The target is a bacterial dehydrogenase.

Target sequence: MNNIFRPPFSEEQAAVLDPINQYFAGHANDNAAHMRAAFLPTAHIESMREGVFTSWPLDVYCERFKGTPAADEAERERIVDWIDVQGSAACARITLVHGATTFTDYFVLLKTEAGWKIANKAFHGEPT

Starting nanobody (both chains numbered sequentially): QVQLQESGGGLVQAGGSLRLSCAASGRPISSYAMGWYRQAPGKEREFVATITKRGRTYYADSVKGRFTISRDNAKNTVYLQMNSLKPEDTAVYYCAAANVYLRTPGGVELGVDFWGQGTQVTVSS

Structure prediction before any mutation:
Amino acid sequence: MNNIFRPPFSEEQAAVLDPINQYFAGHANDNAAHMRAAFLPTAHIESMREGVFTSWPLDVYCERFKGTPAADEAERERIVDWIDVQGSAACARITLVHGATTFTDYFVLLKTEAGWKIANKAFHGEPT
Amino acid sequence: QVQLQESGGGLVQAGGSLRLSCAASGRPISSYAMGWYRQAPGKEREFVATITKRGRTYYADSVKGRFTISRDNAKNTVYLQMNSLKPEDTAVYYCAAANVYLRTPGGVELGVDFWGQGTQVTVSS
């Protein structure tokens, strides 16, 4: 039913949304279990900030999620900008409007026996 | 689970107006982005309008200036005011709810999680 009604995404692209939706739930609920469901265990979350490279292994990244959703969660917006899929590999861009900061996330993803997983996140934050 | 029920469809002459309602139950619509889609016979379902949780609106080019989406969170209801109707607007209109937005060249659509049952709008010449 919904396959006919999803013109922005192919069935392959829709499958890549599974880990992306887990990632969104991780932020929405401030919940590390959703992040572990979204990412490969070997994933790193990486950025350049004021010329400084930062790389967090998934376990370190997950320590940031304490189960206390942000006070402004109802006002936060999360947007899938695009998904590109070829075989068992994909990439995607995400925009997160999280209060005073807007993040752009770039994901690389792999299709595993357990489904699609985020292999790496590179991101940039800027004032909304 | 949120359930969505459309009403207000019917037969209307070209140039006329119609207001669709989408009553939600089960969960508050304040937690969702809401939208309208439509499907004409023999065609794929297409985007009509989005209203975000914060009230920002987006429209398909074919309906801009004629259709207005609005939400009343207290009544748990979304509306589509359709003015200056054309025979090309004839379709089944579906209410939609989503947690996720999808960027498109024309603005923002929904990664629809929940669909309504649909209401028929027929615009005669």

The structures and the effects of all edits are computed predictions, not measurements.

## Step 1

Put plainly, the p.Thr52Arg/p.Arg103Thr mutant looks like a large predicted setback from the starting baseline. Binder Arg103, in CDR3, packs against target Ile79 and Asp81 and forms a salt bridge with the latter, whereas Thr52, in CDR2, only grazes target Glu77. Threonine cannot supply that bridge, which may explain the loss, although the variant has no reliable modelled placement.

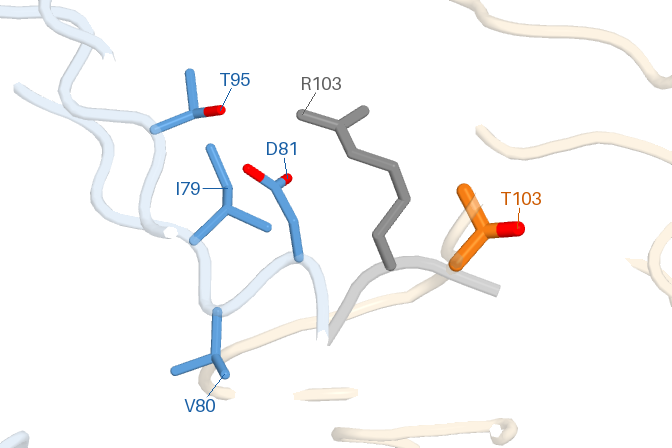
The p.Arg103Thr edit beside target Ile79, Val80 and Asp81, with the old side chain gray, the new one orange and target residues blue. Throughout, dashed lines are the polar contacts of just the one model drawn; only those that persist from model to model count as bonds in the text.

## Step 2

With p.Arg54Asp, p.Arg103Ile and p.Glu109Met, the binder is predicted to grip the target far worse than the baseline. Binder Arg54, in CDR2, rests against target Glu77, which aspartate could repel, and Ile103 has no charge to offer target Asp81. Binder Glu109, in CDR3, merely brushes target Pro8. The new contacts are uncertain, and the baseline stands.

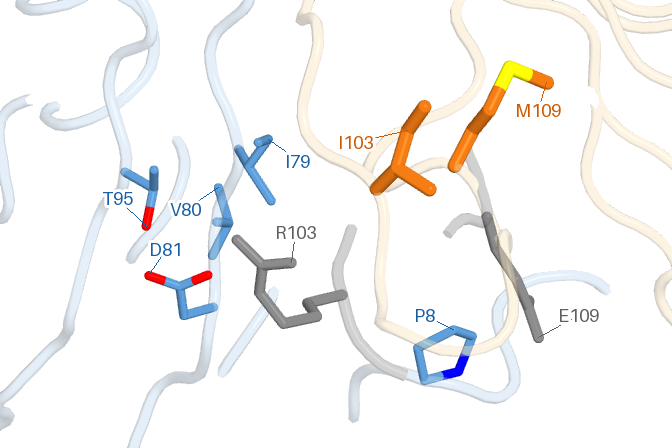
The p.Arg103Ile and p.Glu109Met edits, overlaid on the baseline pose, with target Pro8, Ile79 and Asp81.

## Step 3

For p.Arg54Asn with p.Gly111Arg, the computed binding verdict is strongly unfavorable. The first edit removes a positive charge beside target Glu77. The second puts a long, charged side chain at a CDR3 position that has no persistent target contact. Either could disturb the interface, but no dependable complex emerges to distinguish them, and neither is kept.

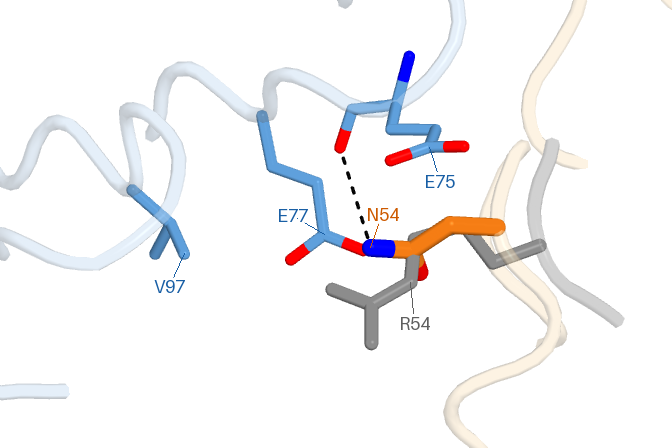
The p.Arg54Asn edit near target Glu75, Glu77 and Val97.

## Step 4

The p.Val100Tyr/p.Tyr101Arg variant is expected to be much less able to bind than the baseline. In CDR3, Val100 touches target Phe24, while binder Tyr101 lies against target Glu77 and Ile79 and pairs its backbone with Arg78 and Val80 of the same strand. Arginine may suit the nonpolar surface of Ile79 poorly, although the variant's geometry is unresolved.

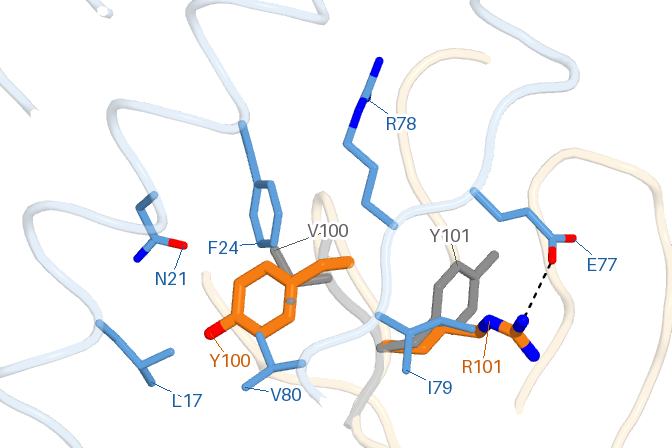
The p.Val100Tyr and p.Tyr101Arg edits with target Phe24, Glu77 and Ile79.

## Step 5

The complex bearing p.Gly111Tyr and p.Val112Asn is predicted to be far looser than the baseline complex. Neither original CDR3 residue engages the target steadily, and the variant cannot be placed with confidence, so the contacts do not explain the result. A bulky ring in place of flexible glycine might alter the loop's shape.

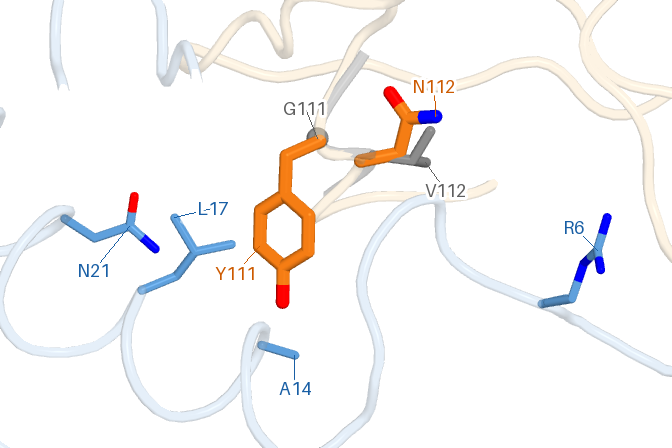
The p.Gly111Tyr and p.Val112Asn edits near target Arg6, Leu17 and Asn21.

## Step 6

On balance, the p.Arg54Asn/p.Tyr101Leu mutant looks like an improvement in predicted binding. Binder Asn54 stays against target Glu77 and adds a hydrogen bond to the backbone of target Glu75. Binder Leu101 keeps the packing on target Ile79 and the backbone bond to Val80, but gives up the contacts with Glu77 and Arg78. Elsewhere, target Glu77 gains packing from binder Thr52 and a salt bridge from binder Arg56, and binder Glu109 settles against target Pro8.

Leucine may be a more compact nonpolar partner for Ile79, but the effects of the edits cannot be separated. Both enter the baseline.

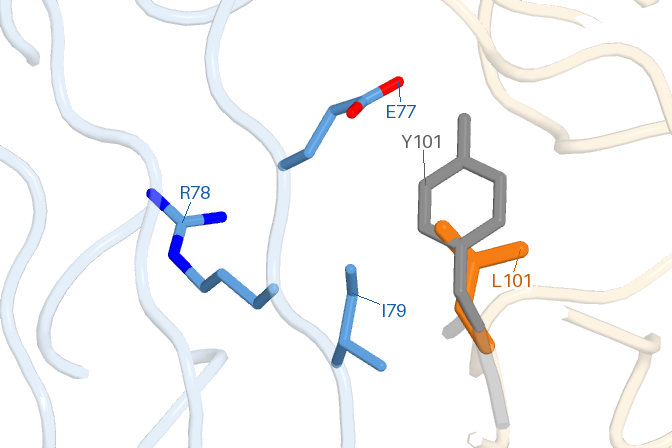
The p.Tyr101Leu edit beside target Glu77, Arg78 and Ile79.

## Step 7

With p.Val100Tyr and p.Gly111Gln, the binder is predicted to grip the target better than the baseline. Binder Val100, which in that baseline only skims target Asn21 and Val80, becomes a tyrosine that packs against target Asn21, Phe24 and Arg78 and hydrogen-bonds to the Ala25 backbone. Binder Gln111 reaches a target helix that glycine does not hold, lying against Leu17 and hydrogen-bonding to Asn21.

Binder Lys53 gains a bond to the backbone of target Glu73, and binder Leu101 pairs with the backbone of target Arg78, while binder Asn54 and Glu109 lose their packing. Broader coverage of the helical surface plausibly outweighs these losses. Both edits are carried forward.

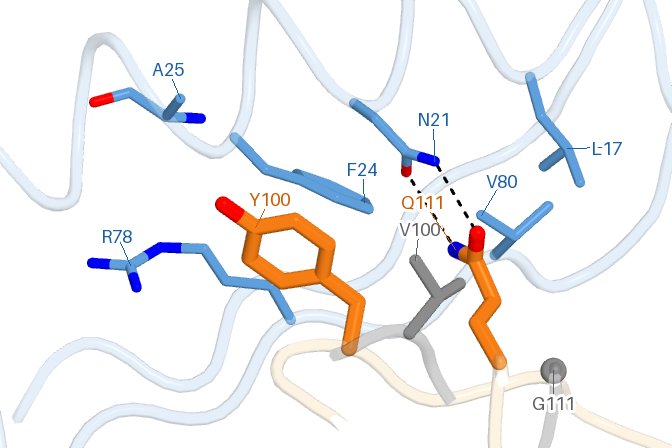
The p.Val100Tyr and p.Gly111Gln edits with target Leu17, Asn21, Phe24 and Ala25.

## Step 8

For p.Ala33Thr, p.Tyr100Ala and p.Arg103Lys together, the computed binding verdict is strongly unfavorable. Alanine is too small to reproduce the packing of binder Tyr100 around target Phe24. Lysine preserves the charge facing target Asp81, and binder Ala33, in CDR1, has no lasting target contact. Lost packing is a plausible cause, but no reliable structure confirms it, and the baseline is unchanged.

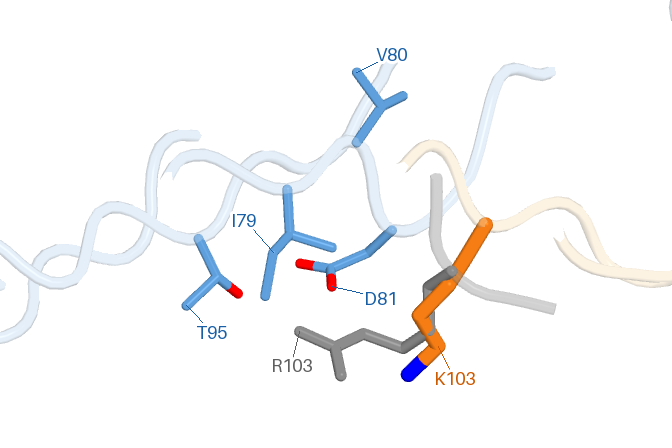
The p.Arg103Lys edit beside target Ile79, Asp81 and Thr95.

## Step 9

The p.Asn54Tyr/p.Gln111Tyr variant is expected to bind far less well than the baseline. Binder Asn54 now makes only glancing contact with target Glu75 and Glu77, whereas binder Gln111 engages target Leu17 and Asn21. The new arrangement is uncertain. Together with step 5, the result hints that tyrosine fits poorly at position 111, though each case includes another edit.

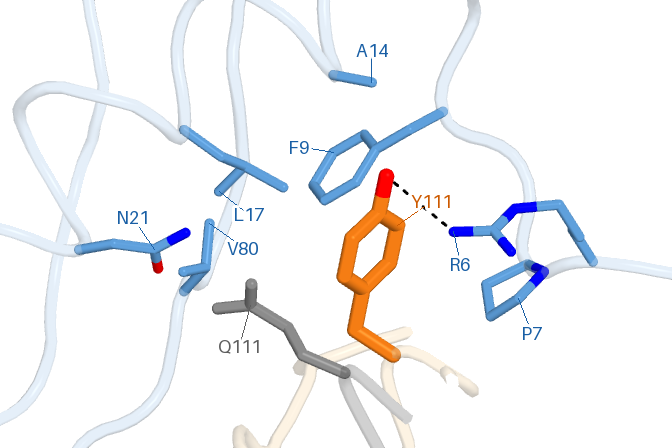
The p.Gln111Tyr edit among target Phe9, Ala14, Leu17 and Asn21.

## Step 10

The complex bearing p.Tyr100Thr and p.Arg103Asp is modelled as much looser than the baseline complex. Threonine lacks the reach of binder Tyr100 toward target Ala25. Aspartate at binder position 103 would replace the salt bridge to target Asp81 with a pair of negative charges. Repulsion is a reasonable inference, although no trustworthy binding mode is obtained.

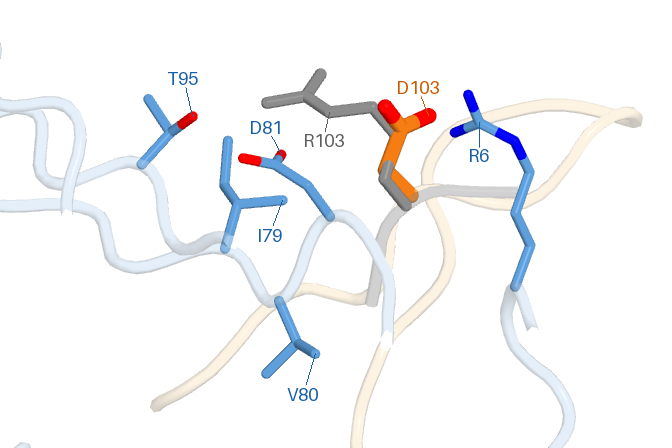
The p.Arg103Asp edit near target Ile79, Asp81 and Thr95.

## Step 11

Put plainly, the p.Leu102Met/p.Arg103Thr mutant looks like a large predicted setback from the baseline. In CDR3, Met102 occupies the same nonpolar patch as leucine, formed by target Pro8, Phe9 and Val80. Binder Thr103 keeps the backbone pairing with target Val80, and it touches Asp81 and bonds to its backbone. However, the salt bridge, the packing on target Ile79 and the hydrogen bond to target Thr95 disappear, and binder Tyr100 no longer packs against target Asn21. Backbone bonding therefore seems a poor substitute for a long, positive side chain, although methionine may share the blame.

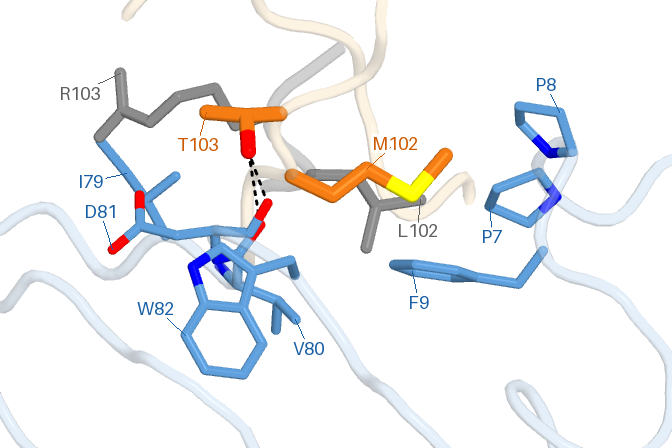
The p.Leu102Met and p.Arg103Thr edits with target Pro8, Phe9, Val80 and Asp81.

## Step 12

With p.Tyr100Asn and p.Leu101Val, the predicted grip on the target is far weaker than that of the baseline. Of the tyrosine's contacts, binder Asn100 retains only target Phe24. Binder Val101 preserves the backbone pairing with target Arg78 and Val80 and still meets Ile79, but no longer reaches Glu77. Because the strand pairing survives, the loss probably reflects thinner packing by the smaller side chains.

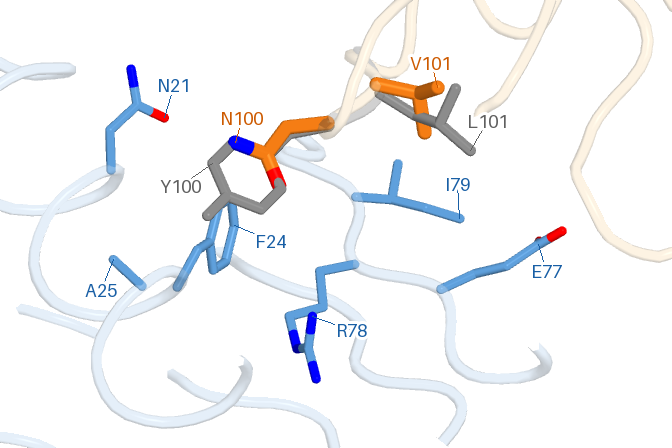
The p.Tyr100Asn and p.Leu101Val edits beside target Phe24, Glu77 and Ile79.

## Step 13

For p.Thr52Glu, p.Arg103His and p.Thr104Leu, the computed binding verdict is strongly unfavorable relative to the baseline. Binder Thr52 hydrogen-bonds to target Glu77, which glutamate would tend to repel. Histidine, shorter than arginine and mostly neutral, is unlikely to preserve the salt bridge to target Asp81. Binder Thr104, in CDR3, only grazes target Pro8. The variant has no well-defined placement, so these readings remain tentative.

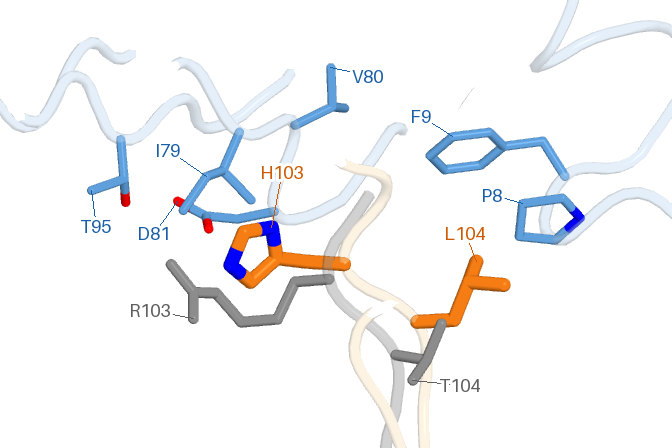
The p.Arg103His and p.Thr104Leu edits, overlaid on the baseline pose, with target Pro8, Ile79 and Asp81.

## Step 14

The p.Leu101Tyr/p.Leu102Thr variant is expected to be far less able to bind than the baseline. The first edit restores the starting tyrosine beside target Ile79. The second offers a smaller, more polar side chain to target Pro8, Phe9 and Val80. Poorer burial of that patch could account for the loss, but the new contacts cannot be assigned reliably.

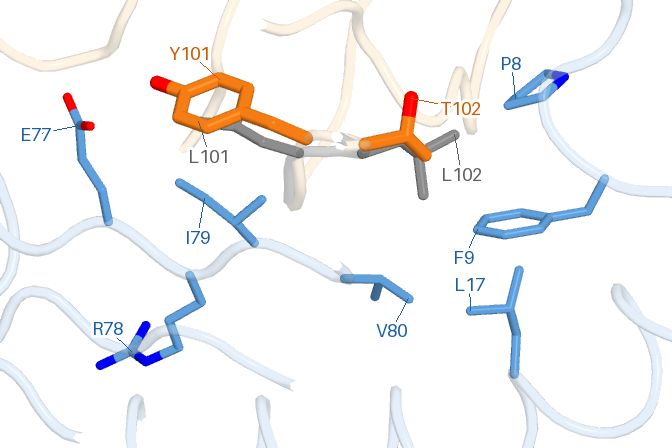
The p.Leu101Tyr and p.Leu102Thr edits with target Pro8, Phe9, Ile79 and Val80.

## Step 15

The complex bearing p.Tyr100His and p.Arg103Leu is predicted to be far looser than the baseline complex. Histidine keeps a ring at binder position 100 but may fall short of target Ala25. Binder Leu103 could in principle pack against target Ile79, yet cannot pair with the charge of target Asp81. Although the geometry is uncertain, the outcome matches the other variants lacking a positive charge here.

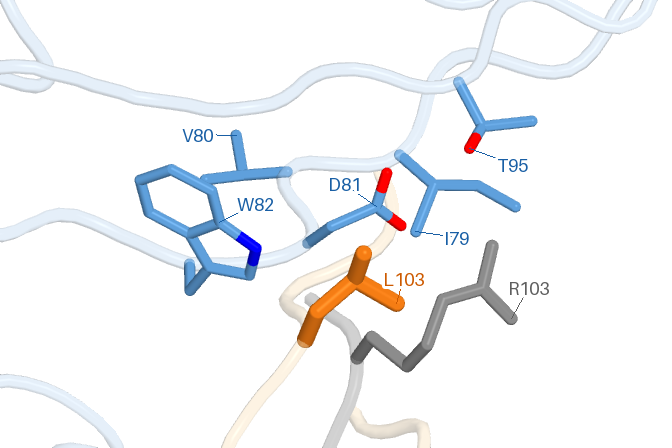
The p.Arg103Leu edit, overlaid on the baseline pose, with target Ile79, Asp81 and Trp82.

## Step 16

On balance, the p.Asn54Arg/p.Tyr100Val/p.Arg103Lys mutant looks like an improvement in predicted binding. Binder Arg54 packs against target Glu77 and hydrogen-bonds to it through its own backbone, where asparagine makes only marginal contact. Binder Val100 keeps target Phe24 but sheds the tyrosine's other partners. Binder Lys103 loses the bond to target Thr95 while retaining the packing on Ile79, the backbone pairing with Val80 and the salt bridge to Asp81. Like arginine, it sits near the positive target Arg93.

Binder Lys53 exchanges its bond to the backbone of target Glu73 for one to Ala74 and is no longer close to the like-charged target Arg78. Binder Glu109 regains target Pro8, while binder Thr52 loses its packing on target Glu77. A better-seated CDR2 may offset the smaller residue at position 100, though no edit can be credited alone. All three enter the baseline, which also suggests that Lys103 by itself does not explain step 8.

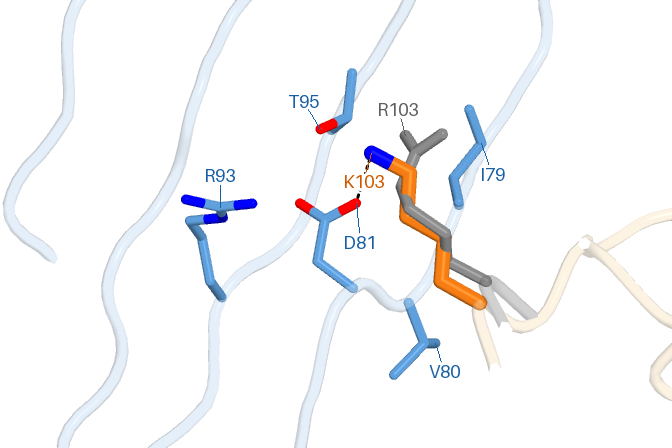
The p.Arg103Lys edit beside target Ile79, Asp81, Arg93 and Thr95.

## Step 17

With p.Lys53Arg and p.Leu102Arg, the binder is predicted to hold the target far less well than the baseline. Binder Lys53, in CDR2, bonds to the backbones of target Ala74 and Arg76 and lies against Glu77, an arrangement that the broader tip of arginine might disrupt. Binder Arg102 would bring a charge into the nonpolar patch around target Phe9. No dependable complex separates these possibilities, and neither edit is kept.

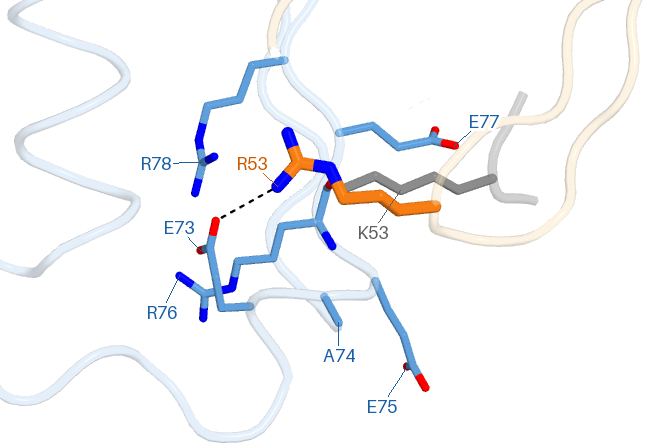
The p.Lys53Arg edit near target Glu73, Ala74, Arg76 and Glu77.

## Final design and target preferences

The best design is that of step 16: QVQLQESGGGLVQAGGSLRLSCAASGRPISSYAMGWYRQAPGKEREFVATITKRGRTYYADSVKGRFTISRDNAKNTVYLQMNSLKPEDTAVYYCAAANVLLKTPGGVELQVDFWGQGTQVTVSS

It ranks far above the start in predicted binding, and its interface is modelled with confidence. The net edits are p.Tyr101Leu, p.Arg103Lys and p.Gly111Gln, since positions 54 and 100 return to their starting residues.

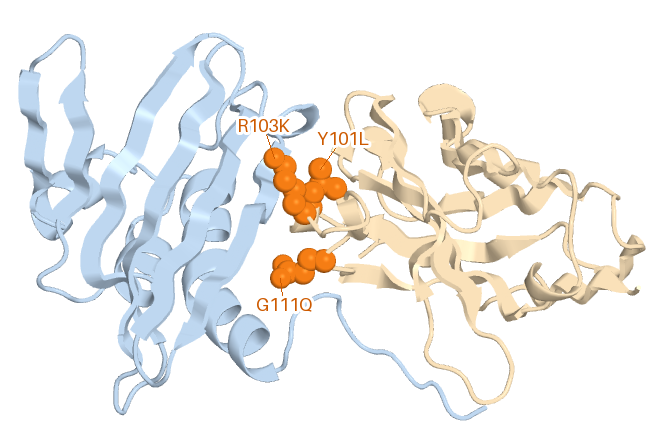
The whole final complex, with the target pale blue, the binder pale orange and the side chains that differ from the start as orange spheres.

The predictions favor a CDR3 that pairs its backbone with the target strand at Arg78 and Val80. Along this loop, they favor leucine at 101 against target Ile79, leucine at 102 on target Pro8, Phe9 and Val80, and lysine or arginine at 103 opposite target Asp81. Binder position 100 accommodates valine or tyrosine beside target Phe24, and glutamine at 111 supplies a hydrogen bond to target Asn21.

In CDR2, the favored Thr52, Lys53 and Arg54 surround target Glu77 with polar and positive groups. The unedited framework holds the target's N-terminal loop: binder Gln39 and Arg45 bond to the backbone of target Ile4, binder Glu44 forms a salt bridge with target Arg6, and binder Arg45 and Trp115 lie against target Phe5.

The predictions disfavor binders that lose the positive charge at 103, bring acidic residues to 52 or 54, place polar or charged residues at 102, or carry tyrosine or arginine at 111. Because every step combines edits, these preferences are inferences, with the charge at 103 the most consistently supported.